Designing a nanobody against a YciI family protein

The target is a YciI family protein from Solirubrobacterales, or possibly one domain of it: MFVLSLTYIVDLEEVDRVRDDHLAWISTQYEAGRFIASGPKVPRTGGVILAKAMPRDELDEVIASDPFTREGIATYNVAQFTATTTADELAALQERV

The binder is a nanobody, which starts as: QVQLVESGGGLVQAGDSLRLSCAASGLTDSINWMGWFRQAPGREREFVASINLYKNKKYGTDSVKGRFAISRDNAKNTMYLQMNSLKPEDTAVYYCAATLRLRGSPPQEYWGQGTQVTVSS

Backbone model:
Amino acid sequence: MFVLSLTYIVDLEEVDRVRDDHLAWISTQYEAGRFIASGPKVPRTGGVILAKAMPRDELDEVIASDPFTREGIATYNVAQFTATTTADELAALQERV
Amino acid sequence: QVQLVESGGGLVQAGDSLRLSCAASGLTDSINWMGWFRQAPGREREFVASINLYKNKKYGTDSVKGRFAISRDNAKNTMYLQMNSLKPEDTAVYYCAATLRLRGSPPQEYWGQGTQVTVSS
């Protein structure tokens, strides 16, 4: 699984200009079954996306297709972990070793 | 690989000016973005100002607009932050940052070590 930490590298007016395109892209990733949860950071300095396990080259393509990446709005920091333990309601996300 | 070195920080009084410098070395031709962030004790690191080198555009957060100006000397691979009309609220460690456009890799951020700016009343 992946934790994707986005950092805004422009002012919030520029973020807001691209935000609708980013949210549309977010919706397509949920429909594809790639994303589990996402939202803005508090305070609003970026965002966080929790993504399911996938090949790293697939994740890199997903990141590159984000309007925030293409428009130079945000950068991604990627943390990968093995979800060996989950809450019961999230058992389908558990990764076997 | 890119190394970033900040300089020009110090202790000043409210109303003073400072100019921060960020010298870049290494794979500098691959840099597509450069900018400044700041972090006060107990606060999240916040965006201050940036240059998108691909679009040739400058950005700045509202709290510094009209007081701070970002610029770049392409010949020296050096970015500057001119800070005018400094306030005690501007007291922070200032970090230079850059992102590189690398083939076959995710975009990667590079950070300087930071330079302290202290604005006394």

Residues are numbered sequentially along each chain, without an antibody numbering scheme. Every structure and binding effect we discuss is a computed prediction, and none has been measured.

The site on the target includes a strand and loop running from T7 to D11, followed by the charged helix residues E13, E14 and R17. It also takes in the stretch from T69 to Y76, along with P43, T45, D60 and I63.

In the starting model, binder W33 and S50 hydrogen-bond to the backbone of target I9, while binder F37, F47 and Y59 cover target T7, I9, V10, D11 and E14 between them. Binder K55 and K65 form salt bridges with target E71 and E13, respectively. Each round makes substitutions in the best design so far, which we call the reference, and is compared with it.

Round 1. In which direction do S50Y and E109Q push binding?

Prediction: Steeply downward. In the reference, S50 in CDR2 hydrogen-bonds to the backbone of target I9, and E109 in CDR3 to target T75. The variant cannot be placed reliably on the target, so its contacts are unknown. Tyrosine may be too large for the serine's place, but we cannot separate the two substitutions.

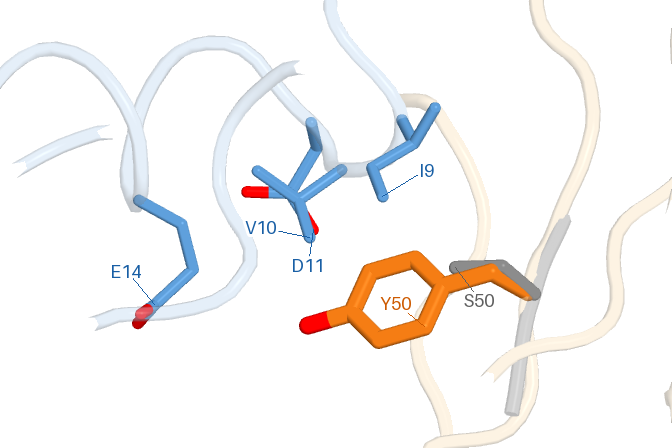
S50Y is laid onto the reference pose near target I9, V10, D11 and E14, with the old side chain gray, the new one orange and target residues blue. In every panel, a dashed line is a polar contact in that particular model; some don't hold up in repeat predictions, and the text doesn't count them.

Round 2. Is the Y59G variant expected to be the better binder?

Prediction: No, far worse. Y59 in CDR2 rests against target V10 and E14, and glycine removes that side chain entirely. No dependable pose remains, which suggests that the ring's cover over the valine and glutamate matters, though added backbone flexibility could also contribute.

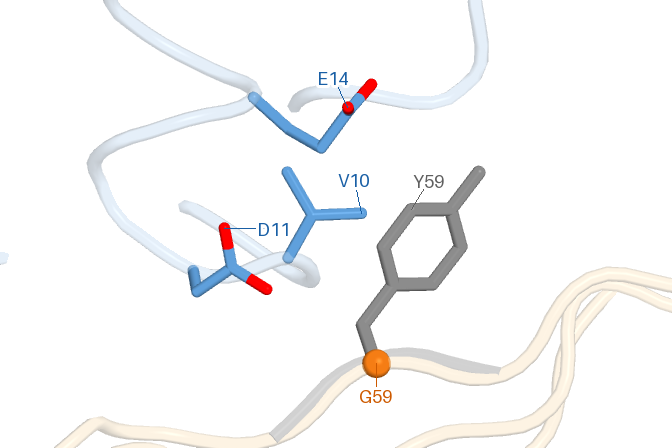
Y59G is laid onto the reference pose beside target V10, D11 and E14.

Round 3. Would you say that S50G with Y59Q improves on the reference?

Prediction: No, a long step backward. CDR2 gives up both the hydroxyl beside target I9 and the ring against target V10 and E14, and the binder's position becomes uncertain. Glutamine can form hydrogen bonds, but probably makes a poor substitute for a broad aromatic face.

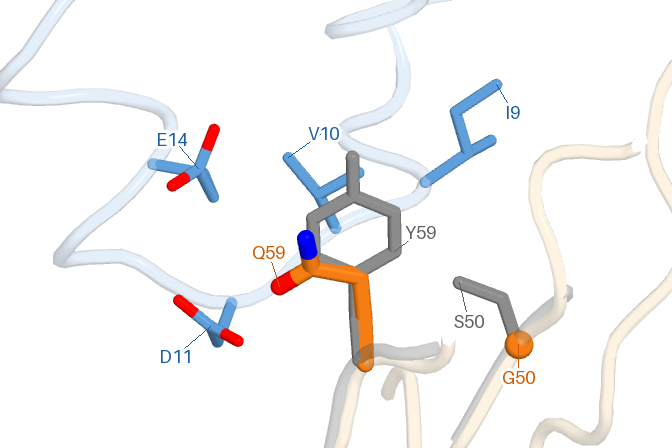
Y59Q and S50G appear on the reference pose with target I9, V10, D11 and E14.

Round 4. Which way does binding move with S50A and T99Y?

Prediction: Downward. Alanine lacks the hydroxyl that S50 offers to the backbone of target I9. T99 in CDR3 only grazes target T75, and tyrosine adds considerable bulk there. Without a trustworthy model of the new complex, either explanation remains possible.

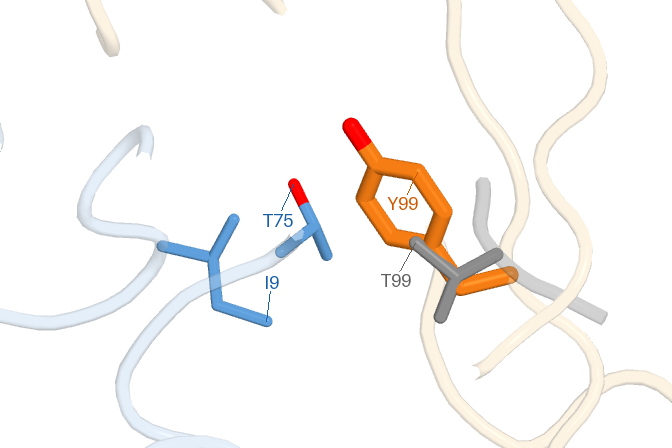
T99Y is shown with target I9 and T75.

Round 5. Do K55Q and Y59A make a better binder?

Prediction: No, a much worse one. K55 in CDR2 reaches target E71 through both a salt bridge and a hydrogen bond to its backbone, although it lies near the positive target R17. Glutamine removes attraction and repulsion together, while alanine strips the ring from binder position 59. The variant finds no settled pose, and both losses may count.

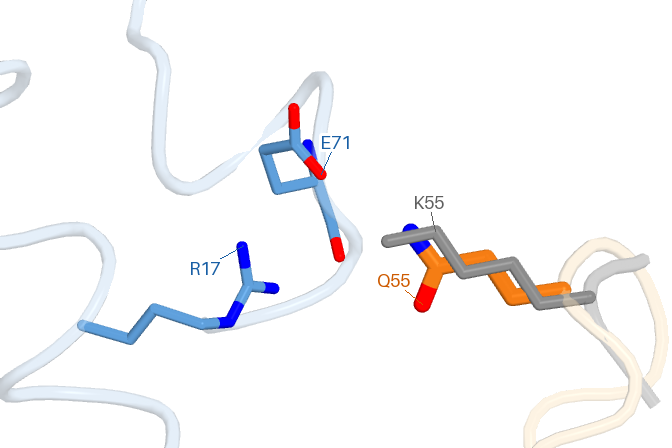
K55Q is overlaid on the reference pose near target R17 and E71.

Round 6. Can you tell me whether S50D with Y59E is an improvement?

Prediction: No, a large step backward. Two acids replace the neutral residues that meet target I9, V10 and E14. Repulsion from target D11 and E14 is a reasonable inference, although there is no reliable pose to confirm it.

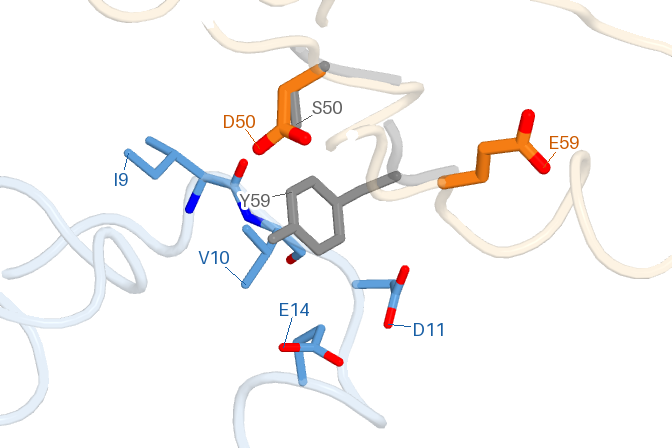
Y59E and S50D are placed on the reference pose beside target I9, V10, D11 and E14.

Round 7. Where do W33I and Y59W take binding?

Prediction: Far downward. W33 in CDR1 lies against target I9 and hydrogen-bonds to its backbone, a bond the isoleucine side chain cannot make. Tryptophan keeps binder position 59 aromatic but changes its size and shape. The new contacts are unresolved, so we cannot apportion the loss.

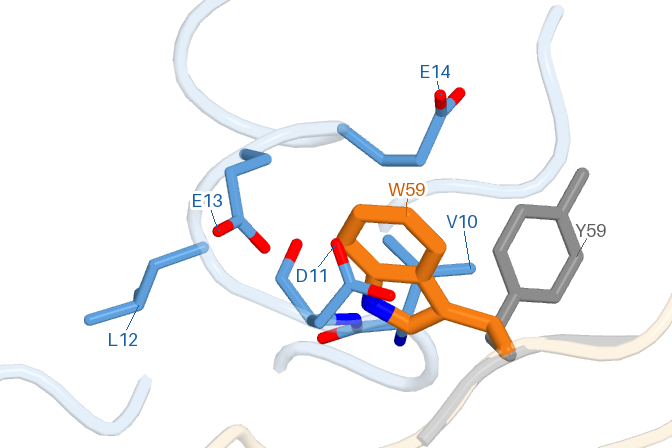
Y59W is laid onto the reference pose along target residues V10 to E14.

Round 8. Is K55Y the better binder here?

Prediction: No, far worse. Tyrosine cannot keep the salt bridge to target E71, and the binder no longer docks convincingly. Since this substitution comes alone, we can infer that lysine suits the spot much better despite the nearby target R17, perhaps through both charge and flexibility.

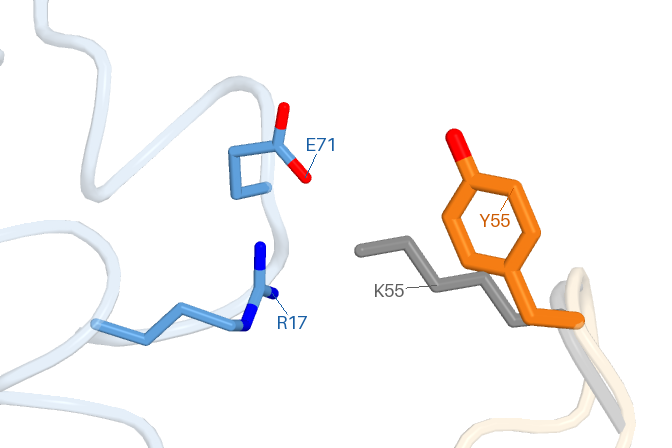
K55Y appears on the reference pose with target R17 and E71.

Round 9. Would you expect W33G with S50D to improve on the reference?

Prediction: No, a major step backward. Both binder side chains that hydrogen-bond to the backbone of target I9 are replaced, and no clear pose emerges. Glycine may leave a hollow, while aspartate brings a charge that would be costly to bury.

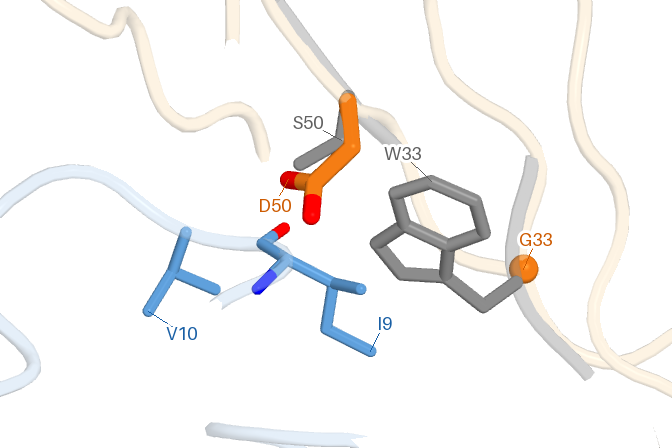
S50D and W33G are overlaid on the reference pose near target I9 and V10.

Round 10. In which direction do N52H and K55G push binding?

Prediction: Sharply downward. N52 in CDR2 has no consistent partner on the target, whereas K55 holds target E71. Losing that lysine is a plausible cause, in line with round 8, but the variant's placement is uncertain and histidine could do harm of its own.

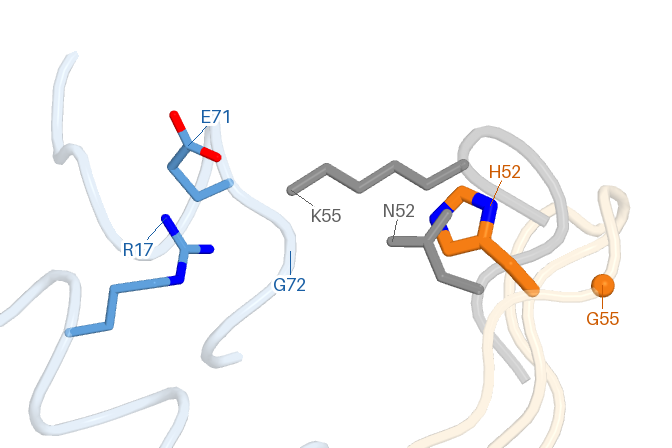
N52H and K55G are laid onto the reference pose near target R17, E71 and G72.

Round 11. Does W33Y give a better binder?

Prediction: No, a far worse one. The exchange looks conservative, yet it leaves no credible pose. Tyrosine holds its hydrogen-bond donor in a different place from tryptophan, and its rigid ring may be unable to reproduce the fit against target I9.

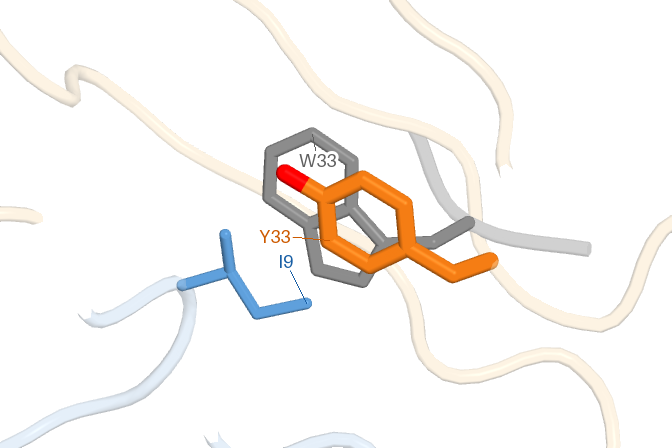
W33Y is shown beside target I9.

Round 12. Would you call T99V an improvement on the reference?

Prediction: Yes, an improvement. Threonine only brushes target T75, whereas valine packs against it. Valine is nearly the same size, with a methyl in place of the hydroxyl, so it probably offers a better nonpolar surface without crowding. Elsewhere, the backbone of binder G60 gains a hydrogen bond to target D11. We carry T99V forward.

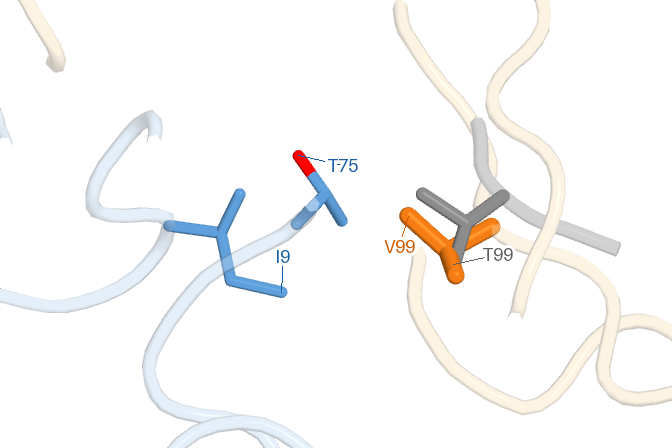
T99V is shown with target I9 and T75.

Round 13. Which way does P107A move binding?

Prediction: Far downward. P107 in CDR3 sits against target T69, and with alanine the complex cannot be modelled with confidence. Proline both supplies a contact surface and restricts the backbone, so the substitution may cost the loop its shape as well as its packing.

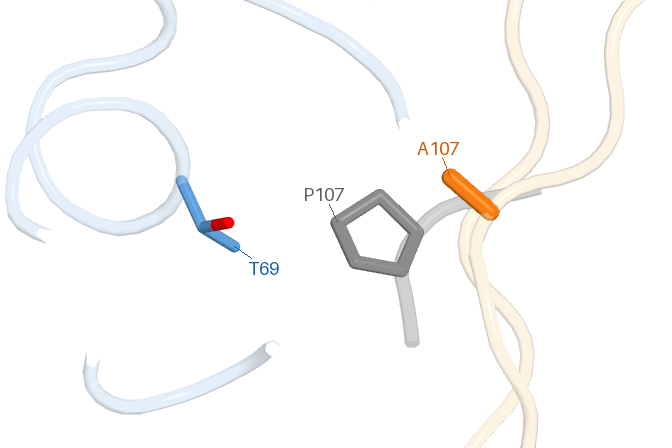
P107A is shown beside target T69.

Round 14. Is the variant with W33Q and K57R the better binder?

Prediction: Yes, far better. Q33 still touches target I9 but no longer bonds to its backbone. Instead it lies against target G72 and hydrogen-bonds to that backbone, which a flexible amide may reach more easily than a ring. In CDR2, K57 scarcely meets target E14, while R57 forms a salt bridge with it. Binder S50 also gains packing against target I9. We cannot credit either substitution alone, and both join T99V in the reference.

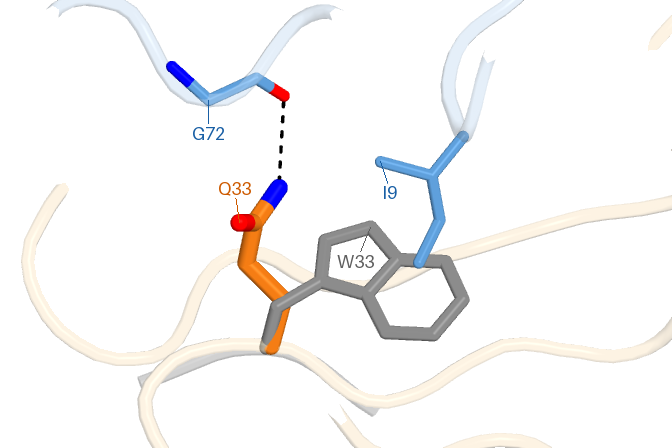
W33Q is shown with target I9 and G72.

Round 15. Can you tell me whether N32Q with E109L improves on the reference?

Prediction: Yes, a large improvement. N32 in CDR1 has no lasting target contact, and Q32 just skims target G72. Binder position 109 trades its hydrogen bond to target T75 for leucine packing against target T7, and binder R101 loses a hydrogen bond to the backbone of target T69. Nonpolar cover on the strand may be worth more than those bonds, although leucine is not tested alone. Both substitutions are kept.

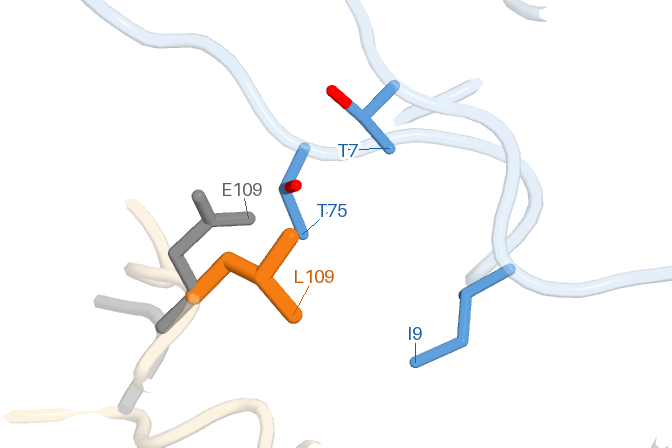
E109L is shown with target T7, I9 and T75.

Round 16. Where does S50Y, by itself, take binding?

Prediction: Steeply downward. In this reference, S50 both nestles against target I9 and bonds to its backbone. With tyrosine, no reliable pose is found. This isolates a substitution that was paired in round 1, and suggests that the space is too tight for a ring.

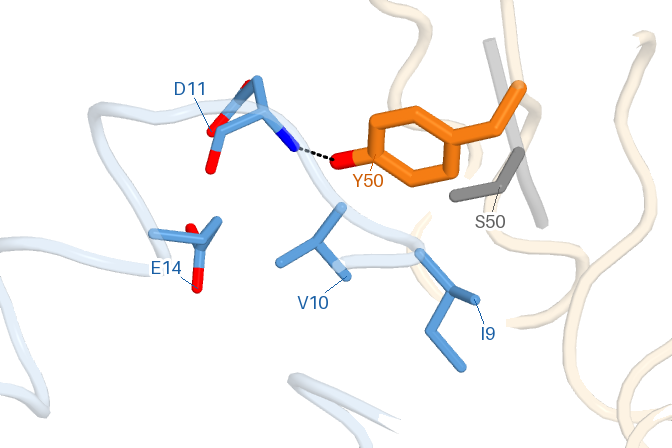
S50Y is shown near target I9, V10, D11 and E14.

Round 17. Do V99F and P107A make the better binder?

Prediction: No, a much worse one. F99 keeps valine's contact with target T75 and adds target I9, but A107 loses proline's contact with target T69 and only grazes target Y76. P107A is damaging alone in round 13, so it could explain this result, leaving the effect of phenylalanine unknown.

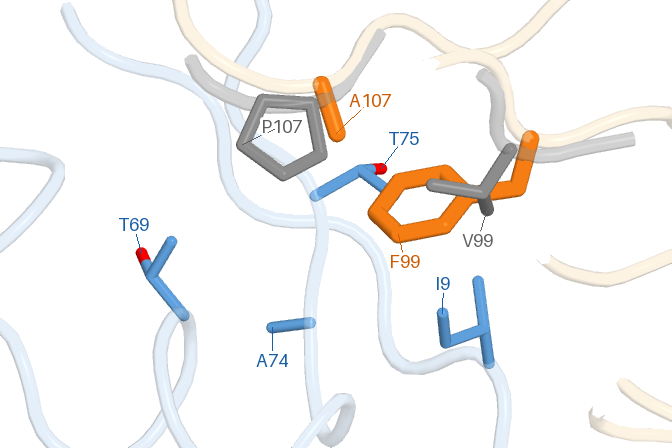
V99F and P107A are shown with target I9, T69, A74 and T75.

The best design overall comes from round 15 and carries N32Q, W33Q, K57R, T99V and E109L. Its interface is modelled with confidence, and it is predicted to bind far better than the start: QVQLVESGGGLVQAGDSLRLSCAASGLTDSIQQMGWFRQAPGREREFVASINLYKNRKYGTDSVKGRFAISRDNAKNTMYLQMNSLKPEDTAVYYCAAVLRLRGSPPQLYWGQGTQVTVSS

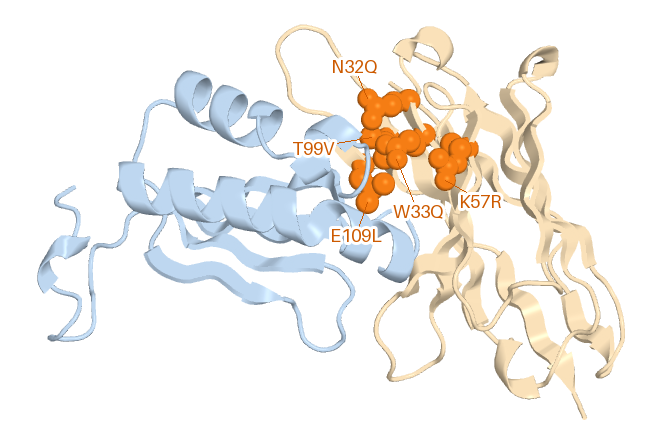
The final complex has the target in pale blue and the binder in pale orange, with side chains that differ from the start as orange spheres.

So what does this target want from a binder? Around target I9 and V10, the predictions favor a small hydroxyl-bearing serine at binder position 50 and tyrosine at 59. Framework F37 and F47 add cover, and K65 pairs with target E13, though none of these three is varied. The predictions also favor a positive K55 facing target E71, and Q33 reaching the backbone of target G72. Q33 is favored in company with R57, whose salt bridge is not among the final model's main contacts.

In CDR3, the favored side chains are nonpolar and modest in size: V99 on target T75, L109 on target T7, P107 on target T69, and the unvaried P106 on target D60 and I63. The predictions argue against bulk at binder position 50, tyrosine at 33, a pair of acids at 50 and 59, and giving up K55, Y59 or P107.